# Substitutions in a nanobody against a bacterial DUF4160 domain-containing protein

Target, the DUF4160 domain-containing protein: MAFNLKLPSLLAKMRWKVKIRDKERVEDPHFTIIRGTTTWRVGLRDGRFLDSGSWKDMPEDLRTVVQANLGRLRAAWDRMYPHNPVSGGEAGQDD

Starting nanobody, numbered sequentially along the chain: QVQLQESGGGLVQAGGSLRLSCAASGNIIKGFMNGWYRQAPGKEREFVAAIDIEDVTFYADSVKGRFTISRDNAKNTVYLQMNSLKPEDTAVYYCASAFQRYWGQGTQVTVSS

Computed backbone of the complex, before any changes:
């Protein structure tokens, strides 16, 4: 049930992907940028790389597509992880 | 509480320049990704420019080479320098902070031919 953001055809041909993985997790809201076997996790609240990586290393048109689609990425996270939403705590459900 | 306020919009002739400012009332500039977006009548809002926590800048293809995003952390302000303006740049320009979590109310930019 992973969410995959649709990318322009050039990026897809170059094996770039942007997705929200469907694993059970207790992590901060994030999405994953993929190129081949390399992955980068990026926080949905602040755009920071959770591990290694920098926006400088991403293709400029990938950066643009992410910026244009943050709403879709956040909505997908909130659907997949409703108890840990991007916009803040659930209505008093979790700690 | 936390607010963003755009200024610097207006009417300008094609080929001209404008500088937009976005002042924040809270600590949402330094250490955050900040950006500019625009919406023309009848169109979806589109990405214009962003600057991340490491000062890496991003630009839409349509403005690359003409617009420059910057920020002054001491003044808690983000700027968009717009040069070589075209009629197609006419839109309401919005600033956003914290990876598009906070938005300003917008400032009109009109480029006449």
């Amino acid at each position: 049930m992973a969410f995959n953001l649709k990318l322009p055809s050039l990026l897809a041909k170059m094996r770039w992907k942007v997705k929200i993985r469907d694993k059970e997790r207790v992590e901060d809201p994030h999405f994953t940028i993929i190129r081949g076997t390399t992955t980068w996790r990026v926080g949905l609240r602040d755009g920071r790389f959770l591990d290694s990586g920098s926006w400088k290393d991403m293709p400029e048109d990938l950066r643009t597509v992410v910026q244009a689609n943050l709403g879709r990425l956040r909505a997908a996270w909130d659907r997949m992880y409703p108890h840990n939403p991007v916009s803040g705590g659930e209505a008093g459900q979790d700690d | 509480q936390v607010q963003l306020q755009e200024s610097g919009g207006g009417l300008v002739q094609a080929g001209g320049s404008l500088r937009l400012s976005c002042a924040a009332s809270g600590n949402i500039i330094k250490g955050f990704m900040n950006g500019w977006y625009r919406q023309a009548p009848g169109k979806e809002r589109e990405f214009v420019a962003a600057i991340d926590i490491e000062d890496v800048t991003f630009y839409a293809d349509s403005v690359k080479g003409r617009f420059t995003i910057s920020r002054d952390n001491a003044k808690n302000t983000v700027y968009l320098q717009m040069n070589s303006l075209k009629p197609e740049d006419t839109a309401v320009y919005y600033c956003a902070s914290a990876f598009q979590r906070y938005w300003g109310q917008g400032t009109q930019v009109t480029v006449s031919s």

Every structure and binding outcome described here is a computed prediction, and nothing has been measured.

## Round 1: R101W

The binder's Arg101, in CDR3, lies against the target's Arg45, putting two positive charges close together. What happens with an uncharged tryptophan there?

The variant ranks worse than the parent sequence, which stays in place. It has no reliably modelled binding mode, so the cause is uncertain, but removing a like charge is evidently not enough.

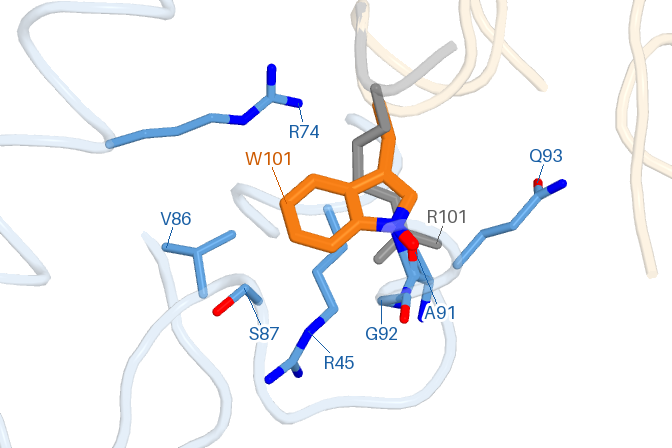
R101W near target Arg45 and Arg74, with the old side chain in gray, the new one in orange and target residues in blue. These views use one predicted model apiece and draw its polar contacts as dashes; the discussion ignores those that don't recur across predictions.

## Round 2: D52W and F58M

In the binder's CDR2, Asp52 touches target Trp55, while Phe58 covers Trp55, Arg63 and Gln67. How does the design respond to tryptophan at 52 and methionine at 58?

Its rank is about the same, and neither substitution is kept. Trp52 reaches the three target residues that Phe58 covered, and Met58 meets Arg63 and Thr64. One aromatic ring may simply be standing in for another.

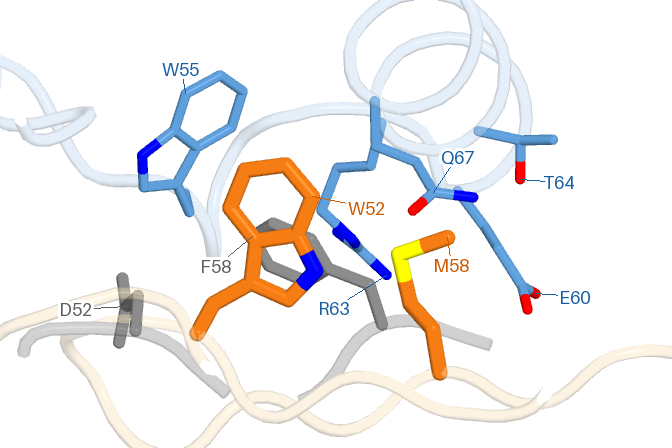
D52W and F58M beside target Trp55, Arg63, Thr64 and Gln67.

## Round 3: Q100E

The binder's Gln100 hydrogen-bonds to both the side chain and backbone of target Gln67 and rests against Leu70. Can glutamate, nearly identical in shape, do the same job?

Glu100 ranks worse and is dropped, with no dependable pose to inspect. Glutamine's amide can donate hydrogen bonds and a carboxylate cannot, which may break the link to Gln67.

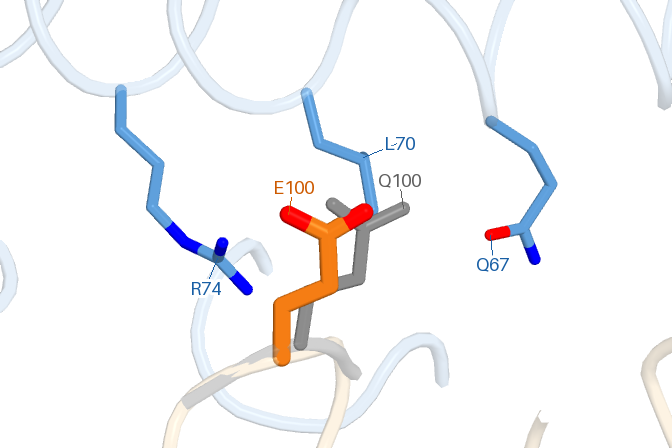
Q100E with target Gln67, Leu70 and Arg74.

## Round 4: F99Q

The binder's Phe99 sits among target Phe31, Trp55, Leu70 and the loop from Leu44 to Gly47, and its backbone hydrogen-bonds to Arg74. What does glutamine do here?

It ranks far worse, so phenylalanine stays. The variant cannot be placed on the target with confidence. A flexible, polar side chain is probably a poor filling for this largely hydrophobic pocket.

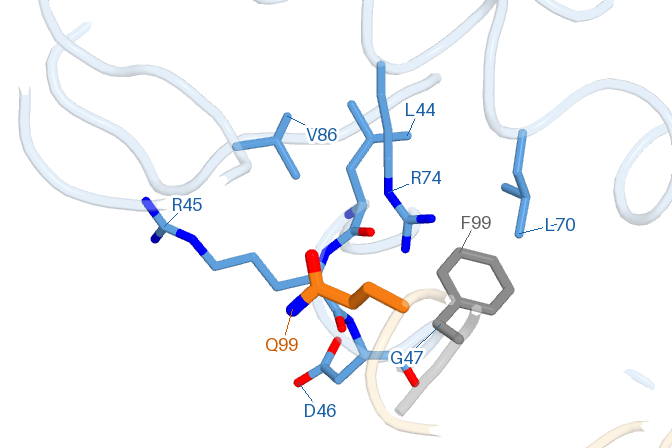
F99Q, laid onto the earlier design's pose, among target Leu44, Gly47, Leu70 and Arg74.

## Round 5: D52L and Q100Y

The binder's Asp52 borders target Trp55, and its Gln100 engages Gln67 and Leu70. How do leucine and tyrosine fare in their places?

Together they rank worse and are discarded. No trustworthy pose emerges, and either could be responsible. Losing the amide at 100 would fit the glutamate result.

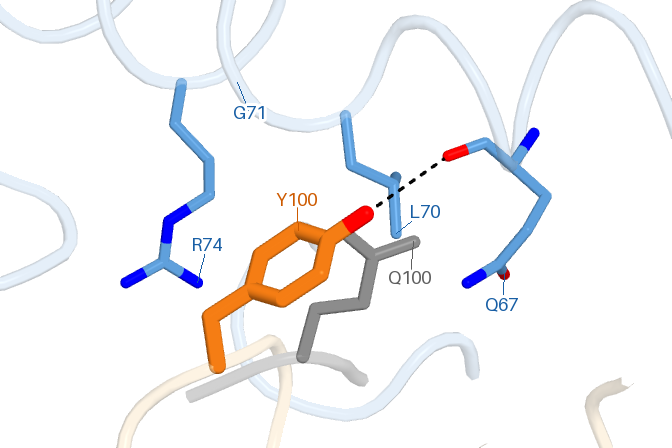
Q100Y near target Gln67, Leu70, Gly71 and Arg74.

## Round 6: G31R and F32T

In the binder's CDR1, Gly31 makes a backbone hydrogen bond to target Arg48, which Phe32 only grazes. What follows when the first grows to arginine and the second shrinks to threonine?

This pair ranks better and becomes the parent sequence. Arg31 only brushes target Asp46 and Arg48, but Thr32 settles against Asp46. The binder's Met33 gains a backbone-to-backbone hydrogen bond with Asp46, and its Arg101 bonds to the backbone of Arg45. A closer fit along this target loop may explain the gain, though neither substitution can be credited alone.

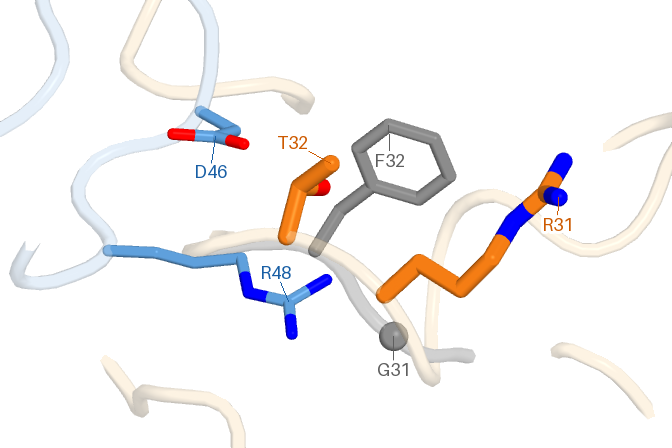
G31R and F32T beside target Asp46 and Arg48.

## Round 7: V56I

The binder's Val56, in CDR2, leans on target Trp55 and Lys56. Does the extra carbon of isoleucine matter?

The rank is essentially unchanged, and valine remains. Ile56 touches the same two residues, suggesting that the added carbon finds little new surface.

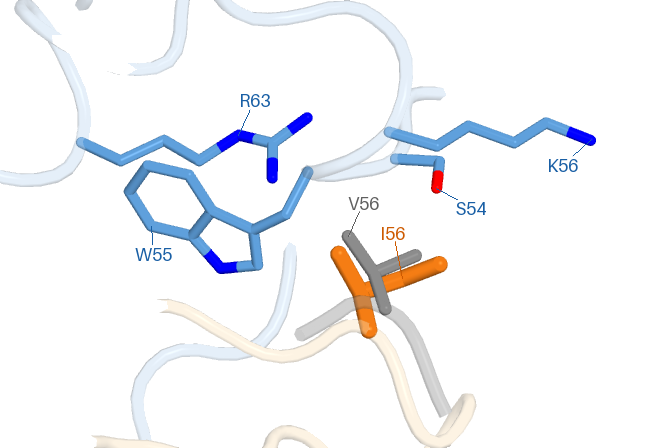
V56I next to target Ser54, Trp55, Lys56 and Arg63.

## Round 8: A98G

The binder's Ala98 skims target Arg45 and Asp46. What comes of removing its methyl group?

Gly98 ranks better and joins the parent sequence. Its own contact with target Leu44 and Arg45 is faint, but the neighbouring binder residue Phe99 now also reaches Gly43. Glycine may give CDR3 the room or flexibility to seat that ring more comfortably.

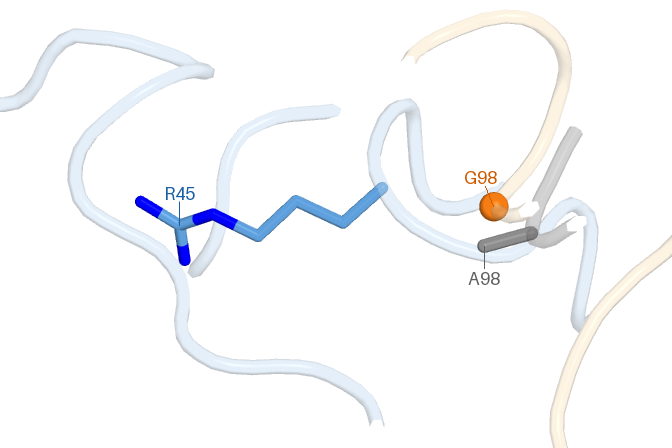
A98G beside target Arg45.

## Round 9: T57L and G98S

The binder's Thr57 hydrogen-bonds to target Arg63 through its backbone, and Gly98 lightly meets Leu44 and Arg45. How do leucine at 57 and serine at 98 compare?

They rank worse, and the parent sequence stands. Leu57 keeps the backbone bond, Ser98 skims Arg45 and Asp46 as alanine did, and the binder's Arg101 again has its charge near Arg45. Restoring a side chain at 98 may undo the previous gain, although leucine could contribute.

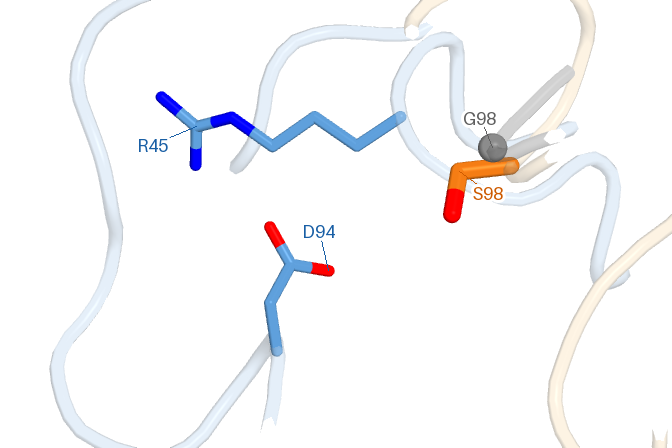
G98S with target Arg45 and Asp94.

## Round 10: I53Y

The binder's Ile53, in CDR2, rests on target Arg48. What does tyrosine make of this spot?

The design ranks better, and Tyr53 is carried forward. It keeps the Arg48 contact and adds a hydrogen bond to the backbone of target Phe49. Tyrosine plausibly suits the site because its ring can lie against arginine while its hydroxyl reaches a polar partner.

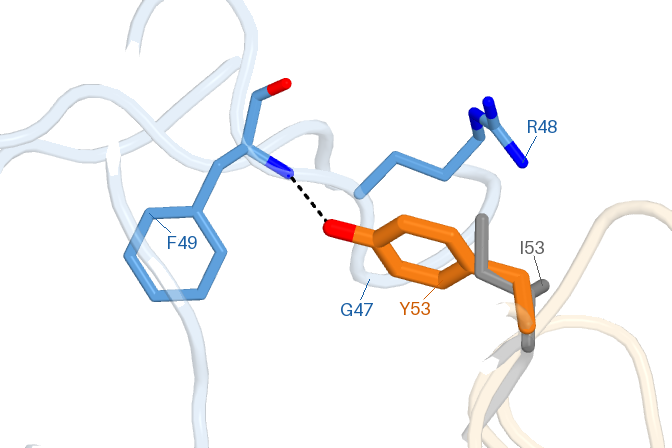
I53Y with target Gly47, Arg48 and Phe49.

## Round 11: T32Y and Y53I

The binder's Thr32 touches target Asp46, and Tyr53 engages Arg48 and Phe49. What if 32 becomes tyrosine while 53 returns to isoleucine?

The result ranks far worse, and both are rejected. Tyr32 touches Asp46 and hydrogen-bonds to Asp94 in the target's tail, but the binder's Met33 loses its backbone bond to Asp46, and Ile53 hardly reaches Arg48. New tail contacts seem a poor trade for a close fit to the loop.

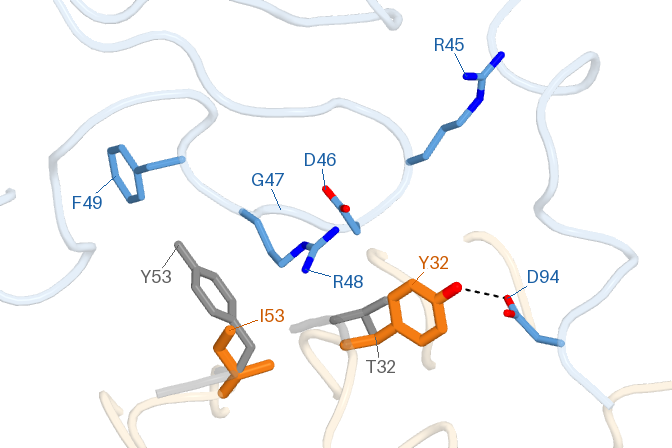
T32Y and Y53I with target Asp46, Arg48, Phe49 and Asp94.

## Round 12: D52I and F99Y

The binder's Asp52 adjoins target Trp55, and Phe99 fills the pocket lined by Phe31, Leu44 and Leu70. Where do isoleucine at 52 and tyrosine at 99 leave the design?

It ranks far worse, with no credible pose, and is set aside. Burying a hydroxyl could be costly, in keeping with glutamine's result at 99, but the loss of Asp52 might matter as much.

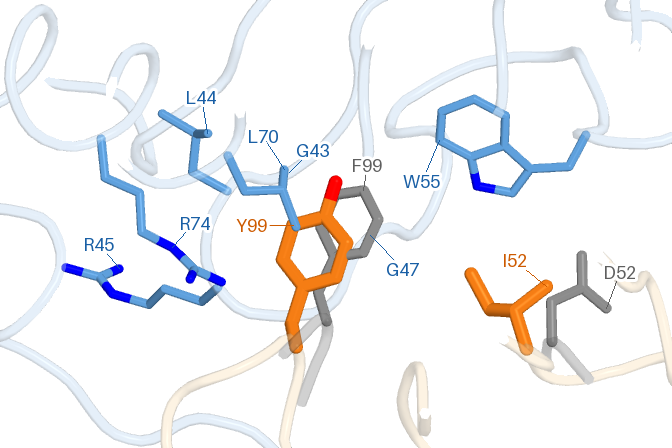
F99Y and D52I with target Leu44, Trp55, Leu70 and Arg74.

## Round 13: Y59F

The binder's Tyr59 now makes only glancing contact with target Glu60. What is the effect of removing its hydroxyl?

The variant ranks level with the parent sequence, which is retained. Phe59 is just as peripheral, so the hydroxyl appears to add little.

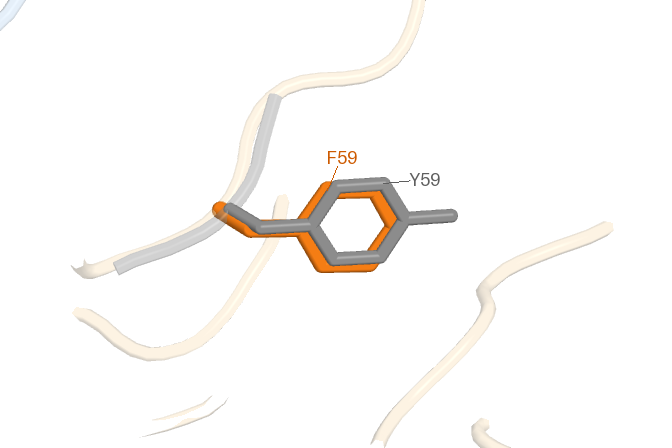
Y59F, with no target residue close enough to be drawn.

## Round 14: G26Q and F58T

The binder's Gly26, in CDR1, has no lasting target contact, while Phe58 lies against target Trp55 and Arg63. How do glutamine and threonine perform there?

The combination ranks better and becomes the parent sequence. Gln26 stays clear of the target. Thr58 touches Glu60 and Arg63 and hydrogen-bonds to the latter, and the flanking binder residues Thr57 and Tyr59 make backbone bonds to Arg63 and Glu60, respectively. A small polar side chain may let CDR2 approach this charged helix, though F58T is not tested alone.

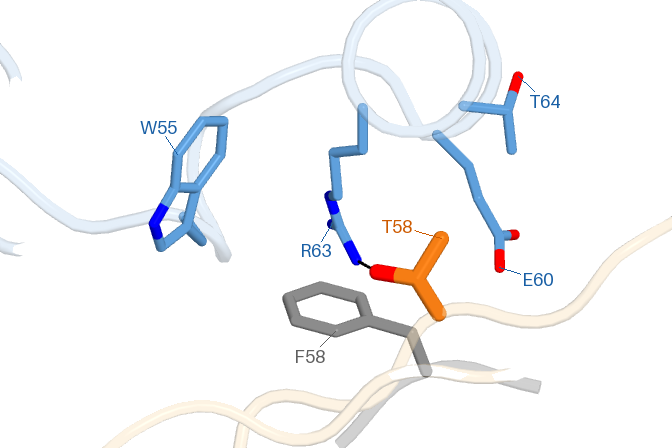
F58T with target Trp55, Glu60, Arg63 and Thr64.

## Round 15: Y53Q and R101Y

The binder's Tyr53 contacts target Arg48 and Phe49, and Arg101 lies along Arg45, bonding to its backbone. What happens with glutamine at 53 and tyrosine at 101?

A worse rank follows, so neither is adopted. Gln53 bonds to the backbone of target Asp46 instead, and Tyr101 shifts to Arg74. Giving up the contacts with Arg45 and Arg48 is a likely cause, with each substitution's share unknown.

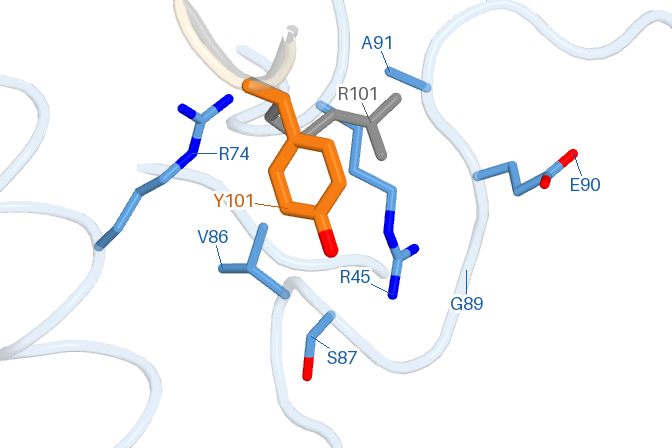
R101Y near target Arg45, Arg74 and Val86.

## Round 16: D52H

The binder's Asp52 still lies against target Trp55. How does histidine do as the only substitution?

It ranks far worse, and aspartate stays. His52 still touches Trp55, and although the binder's Thr58 loses contact with Glu60, other contacts appear, so the size of the drop is hard to explain. Bulk alone seems an unlikely answer, since tryptophan was tolerated alongside F58M.

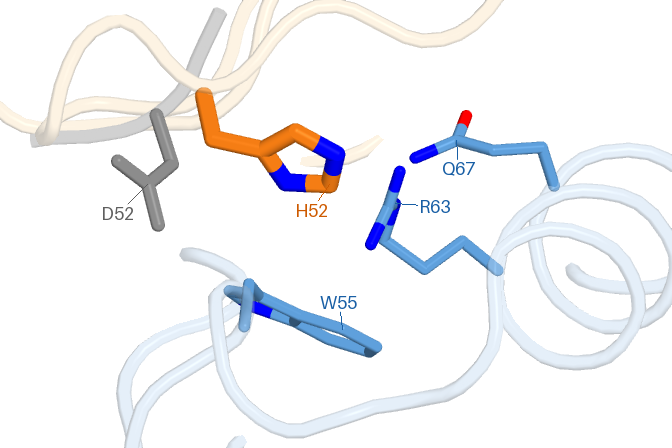
D52H with target Trp55, Arg63 and Gln67.

## Round 17: R31I and V56I

The binder's Arg31 bonds to target Arg48 through its backbone, and Val56 touches Trp55 and Lys56. What does isoleucine at both positions bring?

The rank holds about steady, and the parent sequence is kept. Both residues preserve those contacts. A backbone bond needs no particular side chain, so the arginine at 31 is probably dispensable.

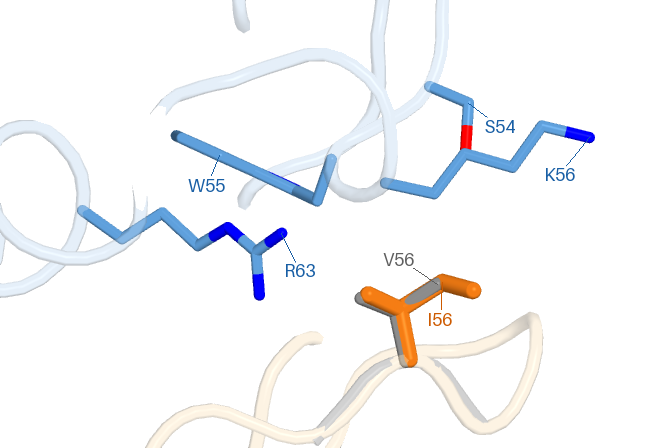
V56I beside target Ser54, Trp55 and Lys56.

## Round 18: Y53D and V56I

The binder's Tyr53 rests on target Arg48 and bonds to Phe49, while Val56 meets Trp55 and Lys56. How does aspartate at 53 fare alongside isoleucine at 56?

The two rank about the same as the parent sequence and are not taken up. Ile56 keeps valine's contacts. Asp53 forms a salt bridge with Arg48, which may offset the loss of both the Phe49 bond and the backbone bond from the binder's Arg31 to Arg48.

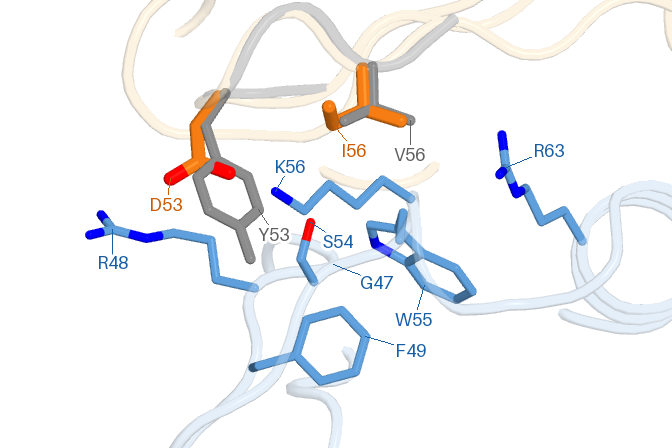
Y53D and V56I with target Arg48, Phe49, Trp55 and Lys56.

## The resulting design

The best design is the one from round 14, carrying G26Q, G31R, F32T, I53Y, F58T and A98G. It ranks far better than the starting nanobody, and its interface is predicted with confidence.

Final sequence: QVQLQESGGGLVQAGGSLRLSCAASQNIIKRTMNGWYRQAPGKEREFVAAIDYEDVTTYADSVKGRFTISRDNAKNTVYLQMNSLKPEDTAVYYCASGFQRYWGQGTQVTVSS

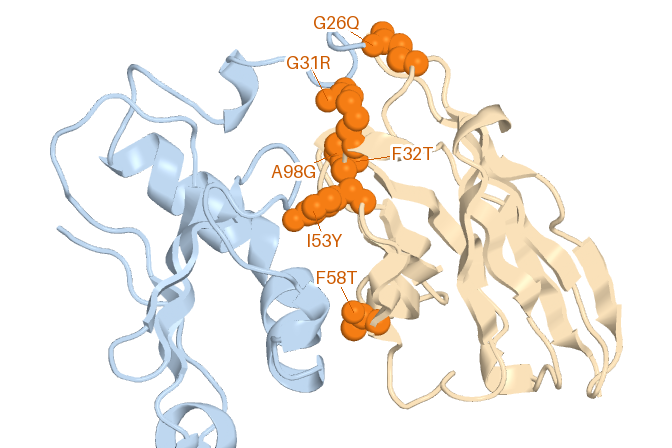
The final complex, with the target in pale blue, the binder in pale orange and side chains that differ from the start as orange spheres.

## What this target wants from a binder

In CDR3, the predictions favor phenylalanine at binder position 99, filling the pocket formed by target Phe31, Leu44 and Leu70. Around it they favor glycine at 98, glutamine at 100 to hydrogen-bond with target Gln67, and arginine at 101 to reach the backbone of Arg45.

Along the target's loop from Asp46 to Phe49, the favored binder has a small threonine at 32, a backbone bond from Met33, and tyrosine at 53, where aspartate appears comparable. Facing the target's helices, it keeps Asp52 and a branched hydrophobic residue at 56 against Trp55, with threonine at 58 toward Glu60 and Arg63. Binder positions 31 and 59 bond through their backbones and seem more forgiving.

The predictions argue against a polar residue at 99, an acid at 100, tryptophan at 101 and histidine at 52. On the weaker evidence of paired substitutions, they also discourage tyrosine at 32, 100 or 101, and leucine or isoleucine at 52.